# Designing a nanobody against Coccomyxa SUMO

The target is the small ubiquitin-related modifier (SUMO) of Coccomyxa: MADEEATQAPQQDVKPEIKQDVQHLTLTVVHQDGSRVPFRVKRTTLFDKLFKAYCQKKSLDQNTLVFMGSDGQRLNAHQTPAEFDMEDGDTIEVQTHAIGGRC

The starting nanobody is: QVQLQESGGGLVQAGGSLRLSCAASGRTSIINSMGWFRQAPGKEREFVAAIDLYEGSTNYADSVKGRFTISRDNAKNTVYLQMNSLKPEDTAVYYCAAMWISVDDDEAAYWGQGTQVTVSS

Modelled complex:
Amino acid sequence: MADEEATQAPQQDVKPEIKQDVQHLTLTVVHQDGSRVPFRVKRTTLFDKLFKAYCQKKSLDQNTLVFMGSDGQRLNAHQTPAEFDMEDGDTIEVQTHAIGGRC
Amino acid sequence: QVQLQESGGGLVQAGGSLRLSCAASGRTSIINSMGWFRQAPGKEREFVAAIDLYEGSTNYADSVKGRFTISRDNAKNTVYLQMNSLKPEDTAVYYCAAMWISVDDDEAAYWGQGTQVTVSS
Repeated sequence: MADEEATQAPQQDVKPEIKQDVQHLTLTVVHQDGSRVPFRVKRTTLFDKLFKAYCQKKSLDQNTLVFMGSDGQRLNAHQTPAEFDMEDGDTIEVQTHAIGGRC
Repeated sequence: QVQLQESGGGLVQAGGSLRLSCAASGRTSIINSMGWFRQAPGKEREFVAAIDLYEGSTNYADSVKGRFTISRDNAKNTVYLQMNSLKPEDTAVYYCAAMWISVDDDEAAYWGQGTQVTVSS
């Protein structure tokens, strides 16, 4: 029985050793109003940086928002995309945290 | 991996008009905004106009306000620069730029190869 090993197509360049400590992802923050803002982050970037950049862009108060991963888990400022095994193209849902119907 | 293709440059008499196009292809989901910069011989590259692809807001350099209009066609991943009332000082190579928001202060733009605009007096 001959085993024919599939030859991987070369990526784009040399891969003698992988420069994988710093990988960038595109994460898109999607608001319940339908707006979307893509961000380029590292897997090790604290979500705090992402949340602050989003709130600056949208002129929103971070304290009024809840950020959720694709599986519905809440994302906290001291966590990273790596902790959630996030991949390029993943989305983060942001919602206004309302009490009593106020945002 | 974003590729930008500019078109629409050329020679035009002062007071005339041109419309530049820039089509984006490849991994365009990263792009937050697109815009135009220009560089005349011996001068530094300068900002001309930009449009946010998601919110639609526009921004213009003072030197082109009222004469140039940037617009977008998201279905075609294309932005346009309508240049009216052209002046000889608008002569430059015009570069399309595609820009994203980088949280970690990395490089934040891809550039086209440029298209020449020449305004004769």

The site centres on a target strand running from Ser35 to Lys42, beside a helix bearing Lys49, Lys57 and Lys58. Numbering is sequential along each chain, with no antibody scheme. Both the structures and the effects of sequence changes come from computer prediction, not measurement.

Every substitution is in the nanobody. Each candidate is compared with the parent sequence, the best design up to that point.

## I30Q and D104T

Together, I30Q and D104T have an essentially neutral predicted effect, so the parent sequence stays. In CDR1, Gln30 rests against target Thr26 as isoleucine does. In CDR3, Thr104 still touches target Lys42 but loses aspartate's hydrogen bonds and its salt bridge to target Lys49. The pose shifts, and the contacts do not explain why these losses are tolerated.

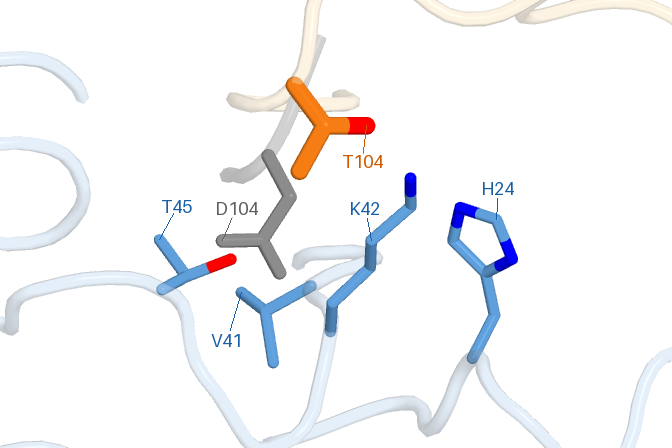
D104T near target Lys42 and Thr45, with the old binder overlaid on the new pose; close-ups show old side chains in gray, new ones in orange and target residues in blue. These views use one predicted model apiece and draw its polar contacts as dashes; the text goes by what most predictions agree on, which may be fewer bonds.

## I101P and D106E

I101P with D106E is predicted to destabilize the complex and is dropped. No reliable pose emerges. In the parent sequence, Ile101 packs against target Phe39 and Lys57 and forms a backbone hydrogen bond with target Arg40, while Asp106 bonds to target His24. Proline lacks an amide hydrogen and restricts the backbone, so it may disturb this strand-like pairing.

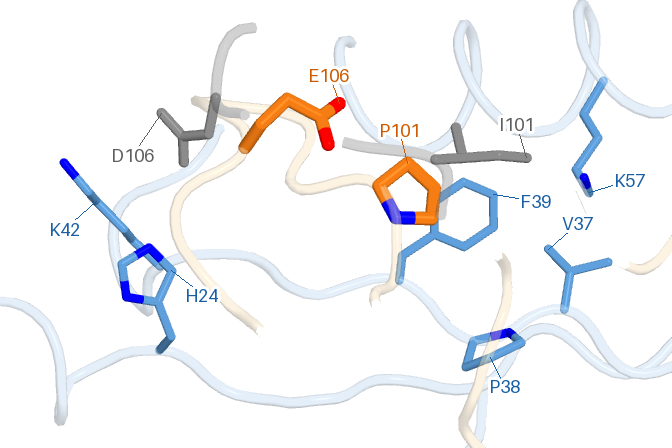
I101P and D106E with target His24, Phe39 and Lys57.

## I30T, E55D and I101L

The prediction is about unchanged by I30T, E55D and I101L, and none is kept. Thr30 still meets target Thr26, and Leu101 reproduces isoleucine's packing and backbone bond. In CDR2, the shorter Asp55 loses glutamate's salt bridge to target Lys58, suggesting that this pair is dispensable here.

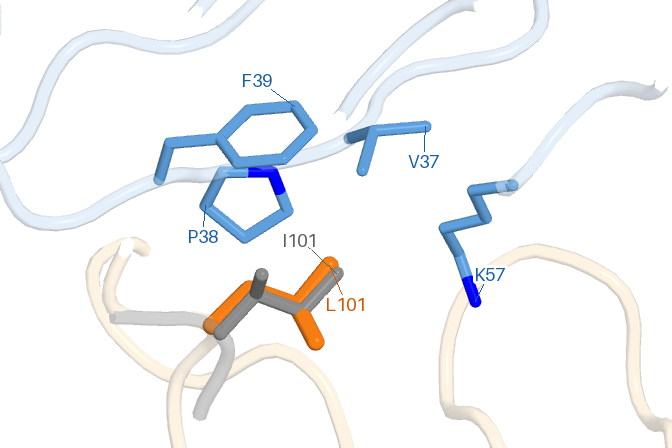
I101L beside target Phe39 and Lys57.

## Y54N and S102D

For Y54N with S102D, the predicted effect is positive, and this candidate becomes the parent sequence. Tyr54 lies against target Arg36 and Pro38; Asn54 instead touches target Ser35 and hydrogen-bonds to the Arg36 backbone. Ser102 only grazes target Arg40, whereas Asp102 packs against it and forms a salt bridge. Either new polar contact could outweigh the lost bond between binder Asp106 and target His24.

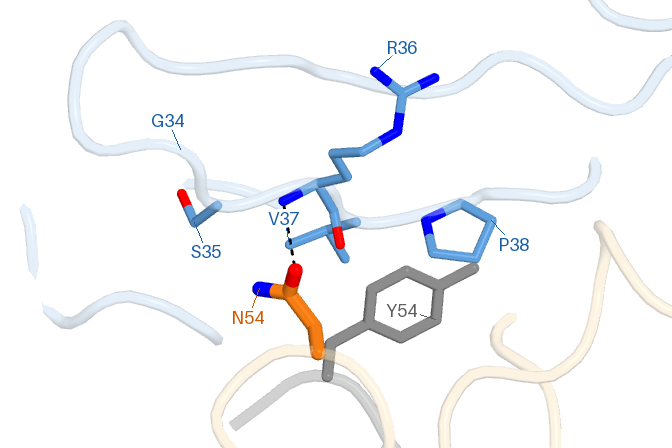
Y54N beside target Ser35, Arg36 and Pro38.

## E55N, D102Y and D104S

Combining E55N, D102Y and D104S is predicted to destabilize the complex severely, and the candidate is discarded. There is no dependable pose to inspect. The replaced acids pair with target Lys58, Arg40 and Lys49, respectively, so removing so much charge complementarity at once is a plausible cause.

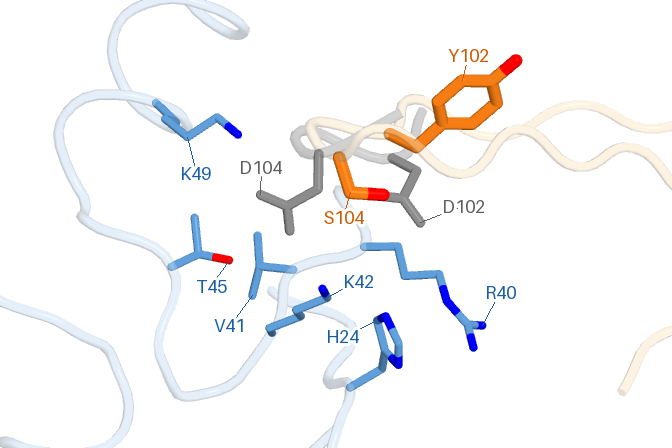
D104S and D102Y, overlaid on the parent pose, near target Arg40, Thr45 and Lys49.

## R27H, I101L and D104Q

R27H, I101L and D104Q have a strongly negative predicted effect and are not retained. The nanobody cannot be placed with confidence. Since Leu101 was tolerated earlier, suspicion falls on losing two salt bridges, from binder Arg27 to target Asp88 and from binder Asp104 to target Lys49.

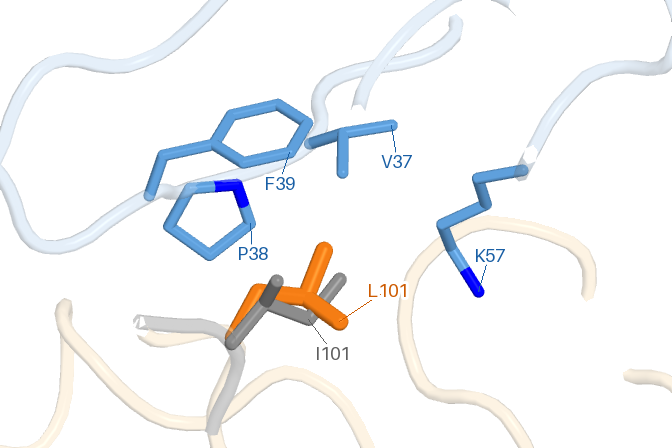
I101L, overlaid on the parent pose, near target Phe39 and Lys57.

## I31L, W100Q and A108I

The set I31L, W100Q and A108I is predicted to stabilize the complex greatly, and all three carry forward. Leu31, like isoleucine, only brushes target Pro38. Gln100 takes over tryptophan's packing against target Arg40, and Ile108 reaches that arginine where alanine has no consistent contact. Arginine's long side chain offers a packing surface as well as a charge, which may explain the gain.

Elsewhere, binder Asn32 trades a hydrogen bond to target Lys57 for packing on Pro38, and binder Asn54 gains a bond to target Lys58. No single substitution can be credited.

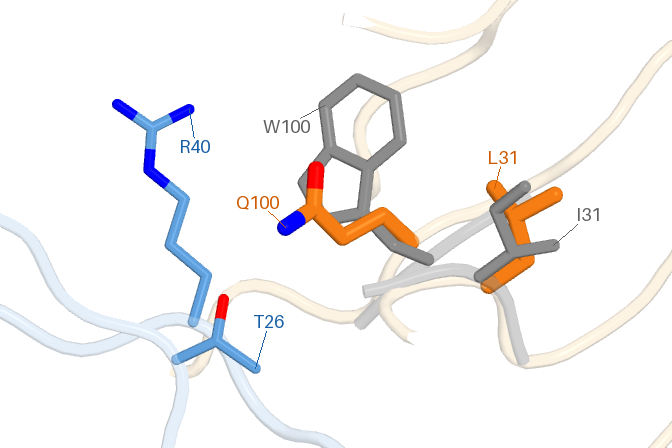
W100Q and I31L with target Thr26 and Arg40.

## N54D and E107P

N54D plus E107P has a positive predicted effect, giving a new parent sequence. Asp54 keeps the hydrogen bond to the backbone of target Arg36, adds one to Ser35, packs against Ser35 and Val37, and turns the Lys58 contact into a salt bridge. A short acid seems well matched to this polar spot. Neither glutamate nor proline at binder position 107 contacts the target consistently, although proline could help by stiffening CDR3.

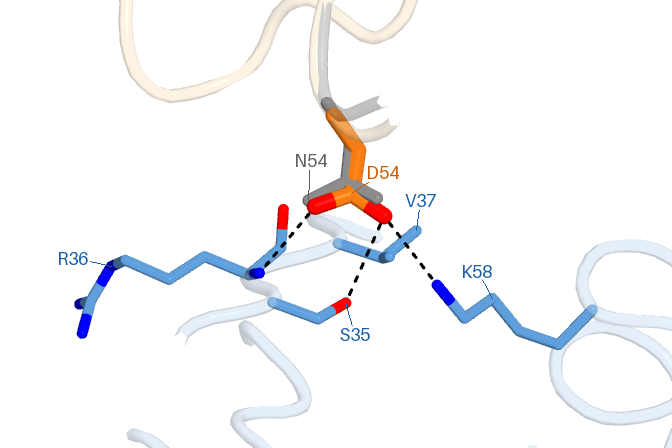
N54D among target Ser35, Arg36, Val37 and Lys58.

## D52A, Q100H and D102L

With D52A, Q100H and D102L, the predicted effect is sharply negative, so the parent sequence stands. No trustworthy pose results. Alanine cannot replace the salt bridge from binder Asp52 to target Lys57, nor leucine the one from binder Asp102 to target Arg40. His100 also alters a neighbour of that arginine, leaving the individual contributions unresolved.

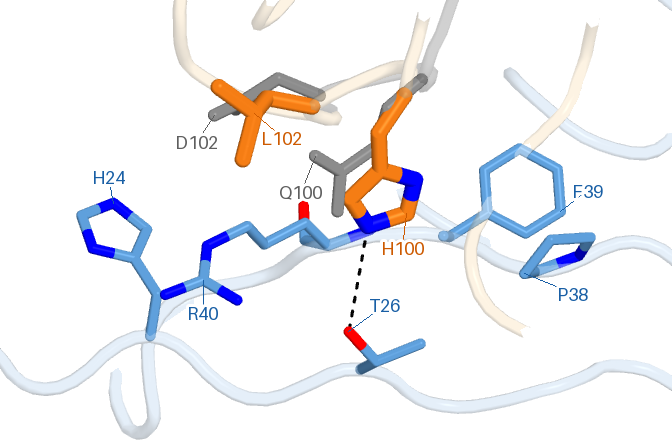
Q100H and D102L near target Pro38, Phe39 and Arg40.

## I30Y and D52R

I30Y and D52R are predicted to destabilize the complex and are set aside. Tyr30 extends beyond target Thr26 to hydrogen-bond with Asp88 and the Gly89 backbone, and binder Gln100 gains a bond to Thr26. However, Arg52 puts a positive charge beside target Lys57 in place of a salt bridge, and binder Asp54 loses its hold on target Ser35 and Arg36. The disruption of CDR2 probably outweighs the added contacts.

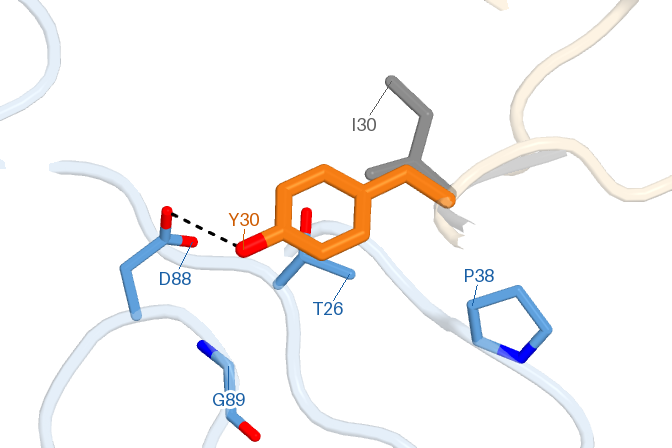
I30Y with target Thr26, Asp88 and Gly89.

## R27N, L31F and D54F

The predicted effect of R27N, L31F and D54F is negative, and they go no further. Asn27 loses the salt bridge to target Asp88, while Phe31 still scarcely reaches target Pro38. Phe54 lies on target Arg36 and Pro38, much like the original tyrosine, but cannot supply aspartate's side-chain hydrogen bonds or charge.

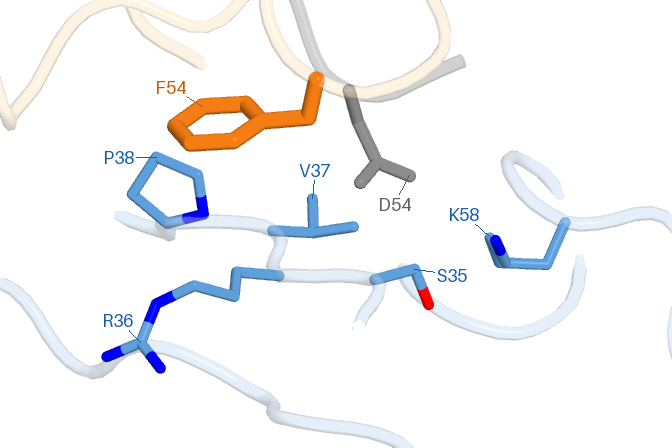
D54F near target Ser35, Arg36, Pro38 and Lys58.

## R27K, I30F and D54L

A candidate carrying R27K, I30F and D54L is predicted to destabilize the complex and is not adopted. Lys27 preserves the salt bridge to target Asp88, and Phe30 adds packing on target Asp88 and Gly89. Leu54, though, retains only contact with target Val37. The pose shifts: binder Gln100 gains a bond to target Thr26, but binder Glu55 and Ile108 lose target Lys58 and Arg40, respectively. Extra CDR1 packing apparently fails to compensate.

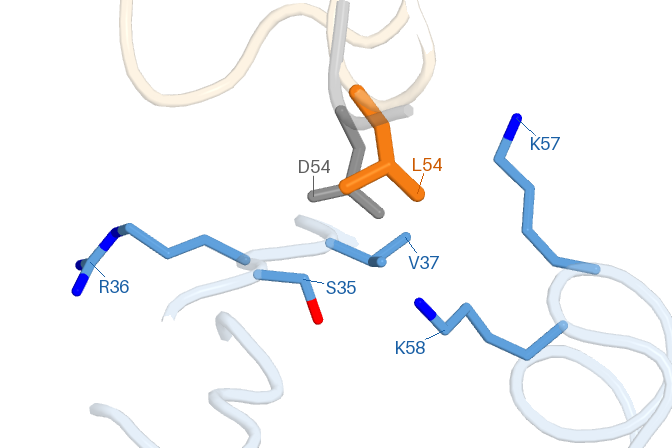
D54L near target Ser35, Val37 and Lys58.

## D54E and D104N

Pairing D54E with D104N gives a large negative predicted effect; both are rejected. In a shifted pose, Glu54 leaves aspartate's partners and just skims target Thr44 and Thr45. Asn104 makes no lasting contact, forfeiting target Thr45 and Lys49, and binder Ile108 leaves target Arg40. Even conservative changes in length or charge can add up to a different binding mode.

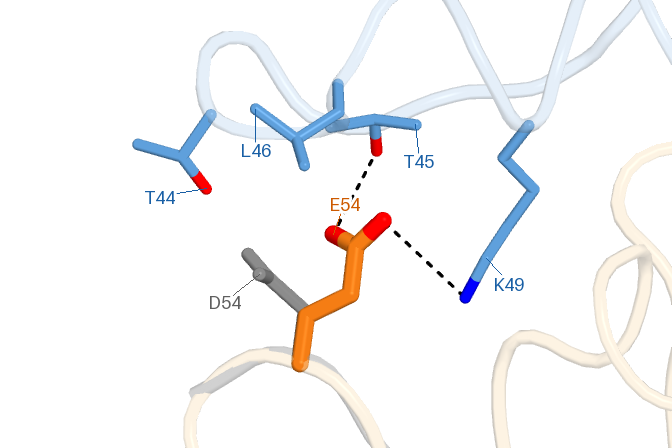
D54E with target Thr44, Thr45 and Lys49, the old binder overlaid on the new pose.

## I30V and D54L

For I30V and D54L, the predicted effect is negative, leaving the parent sequence in place. Val30 maintains packing on target Thr26. Leu54 touches target Ser35 and Val37 but makes neither the hydrogen bonds nor the Lys58 salt bridge. With so little changing at position 30, those polar contacts are the likeliest explanation.

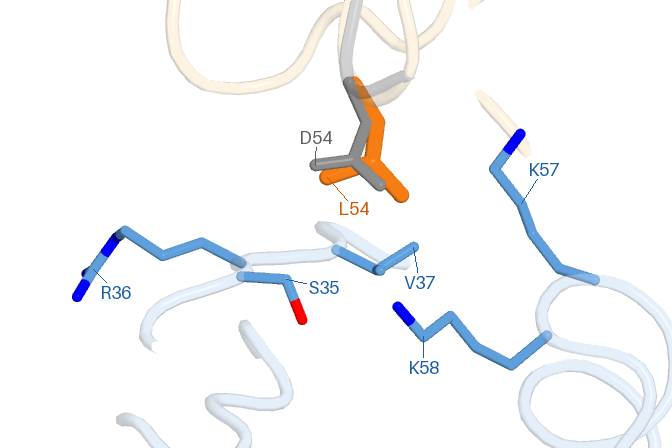
D54L near target Ser35, Arg36, Val37 and Lys58, with the old binder overlaid on the new pose.

## E55D, D104L and I108S

E55D, D104L and I108S are predicted to destabilize the complex markedly and are not carried forward. The pose is too uncertain to read. Asp55 was tolerated before, which points toward the other two: Leu104 cannot bond with target Thr45 or Lys49, and Ser108 offers little surface to target Arg40.

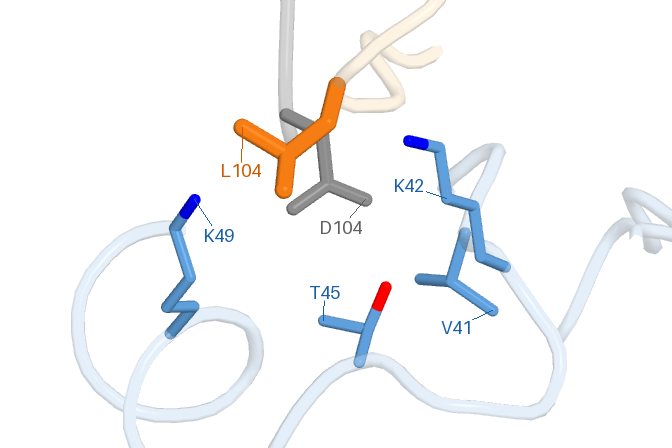
D104L, overlaid on the parent pose, near target Lys42, Thr45 and Lys49.

## D54Y and D102S

Restoring two starting residues through D54Y and D102S has a negative predicted effect, so the parent sequence remains. Tyr54 returns to target Arg36 and Pro38, abandoning aspartate's polar network. Ser102 touches target Arg40 without a salt bridge. In the shifted pose, binder Gln100 bonds to target Thr26 and binder Asp104 to the backbone of target Lys42, apparently too little to offset the losses.

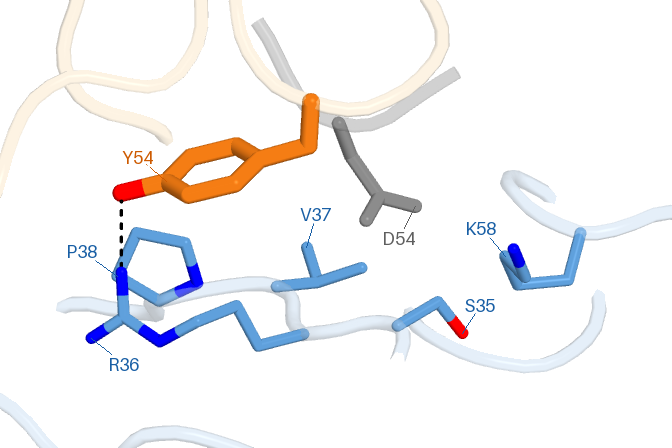
D54Y near target Ser35, Arg36, Pro38 and Lys58.

## The resulting design

The best design overall is: QVQLQESGGGLVQAGGSLRLSCAASGRTSILNSMGWFRQAPGKEREFVAAIDLDEGSTNYADSVKGRFTISRDNAKNTVYLQMNSLKPEDTAVYYCAAMQIDVDDDPIAYWGQGTQVTVSS

It differs from the start by I31L, Y54D, W100Q, S102D, E107P and A108I. It is predicted to form a much more stable complex, with a confidently modelled interface.

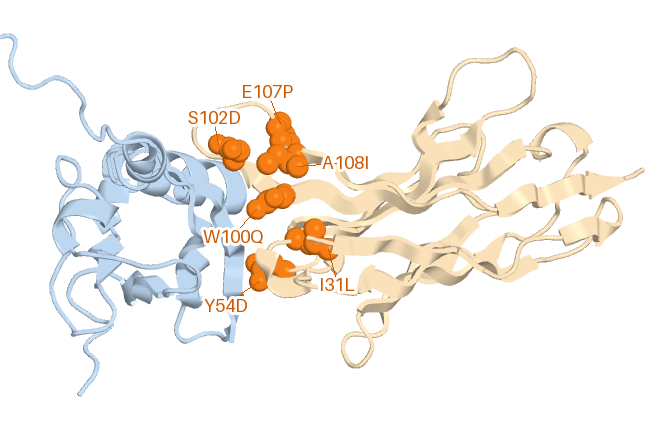
The whole final complex, with the target pale blue, the binder pale orange and side chains that differ from the start as orange spheres.

## What this target wants

The predictions favor a CDR3 that pairs with the target strand. Hydrophobic binder residues Ile101 and Val103 form backbone bonds with target Arg40 and pack on Phe39, with Val103 also reaching Val41, Lys49 and Leu50. Binder Gln100, Asp102 and Ile108 surround the Arg40 side chain with packing and negative charge.

Around this core, the predictions favor acids facing the target's lysines: binder Asp52 at Lys57, Asp54 at Lys58 and Asp104 at Lys49. Position 54 appears best served by a short side chain that also hydrogen-bonds to the target strand. The case for Asp104 is less clear-cut, since threonine was tolerated once, although every other replacement occurred in a much poorer candidate. In CDR1, a positive residue at 27 complements target Asp88, while position 30 appears permissive.

Because substitutions came in groups, the cautions are inferences: avoid proline at 101, positive charge at 52, hydrophobic, aromatic or longer side chains at 54, and removing several salt bridges at once.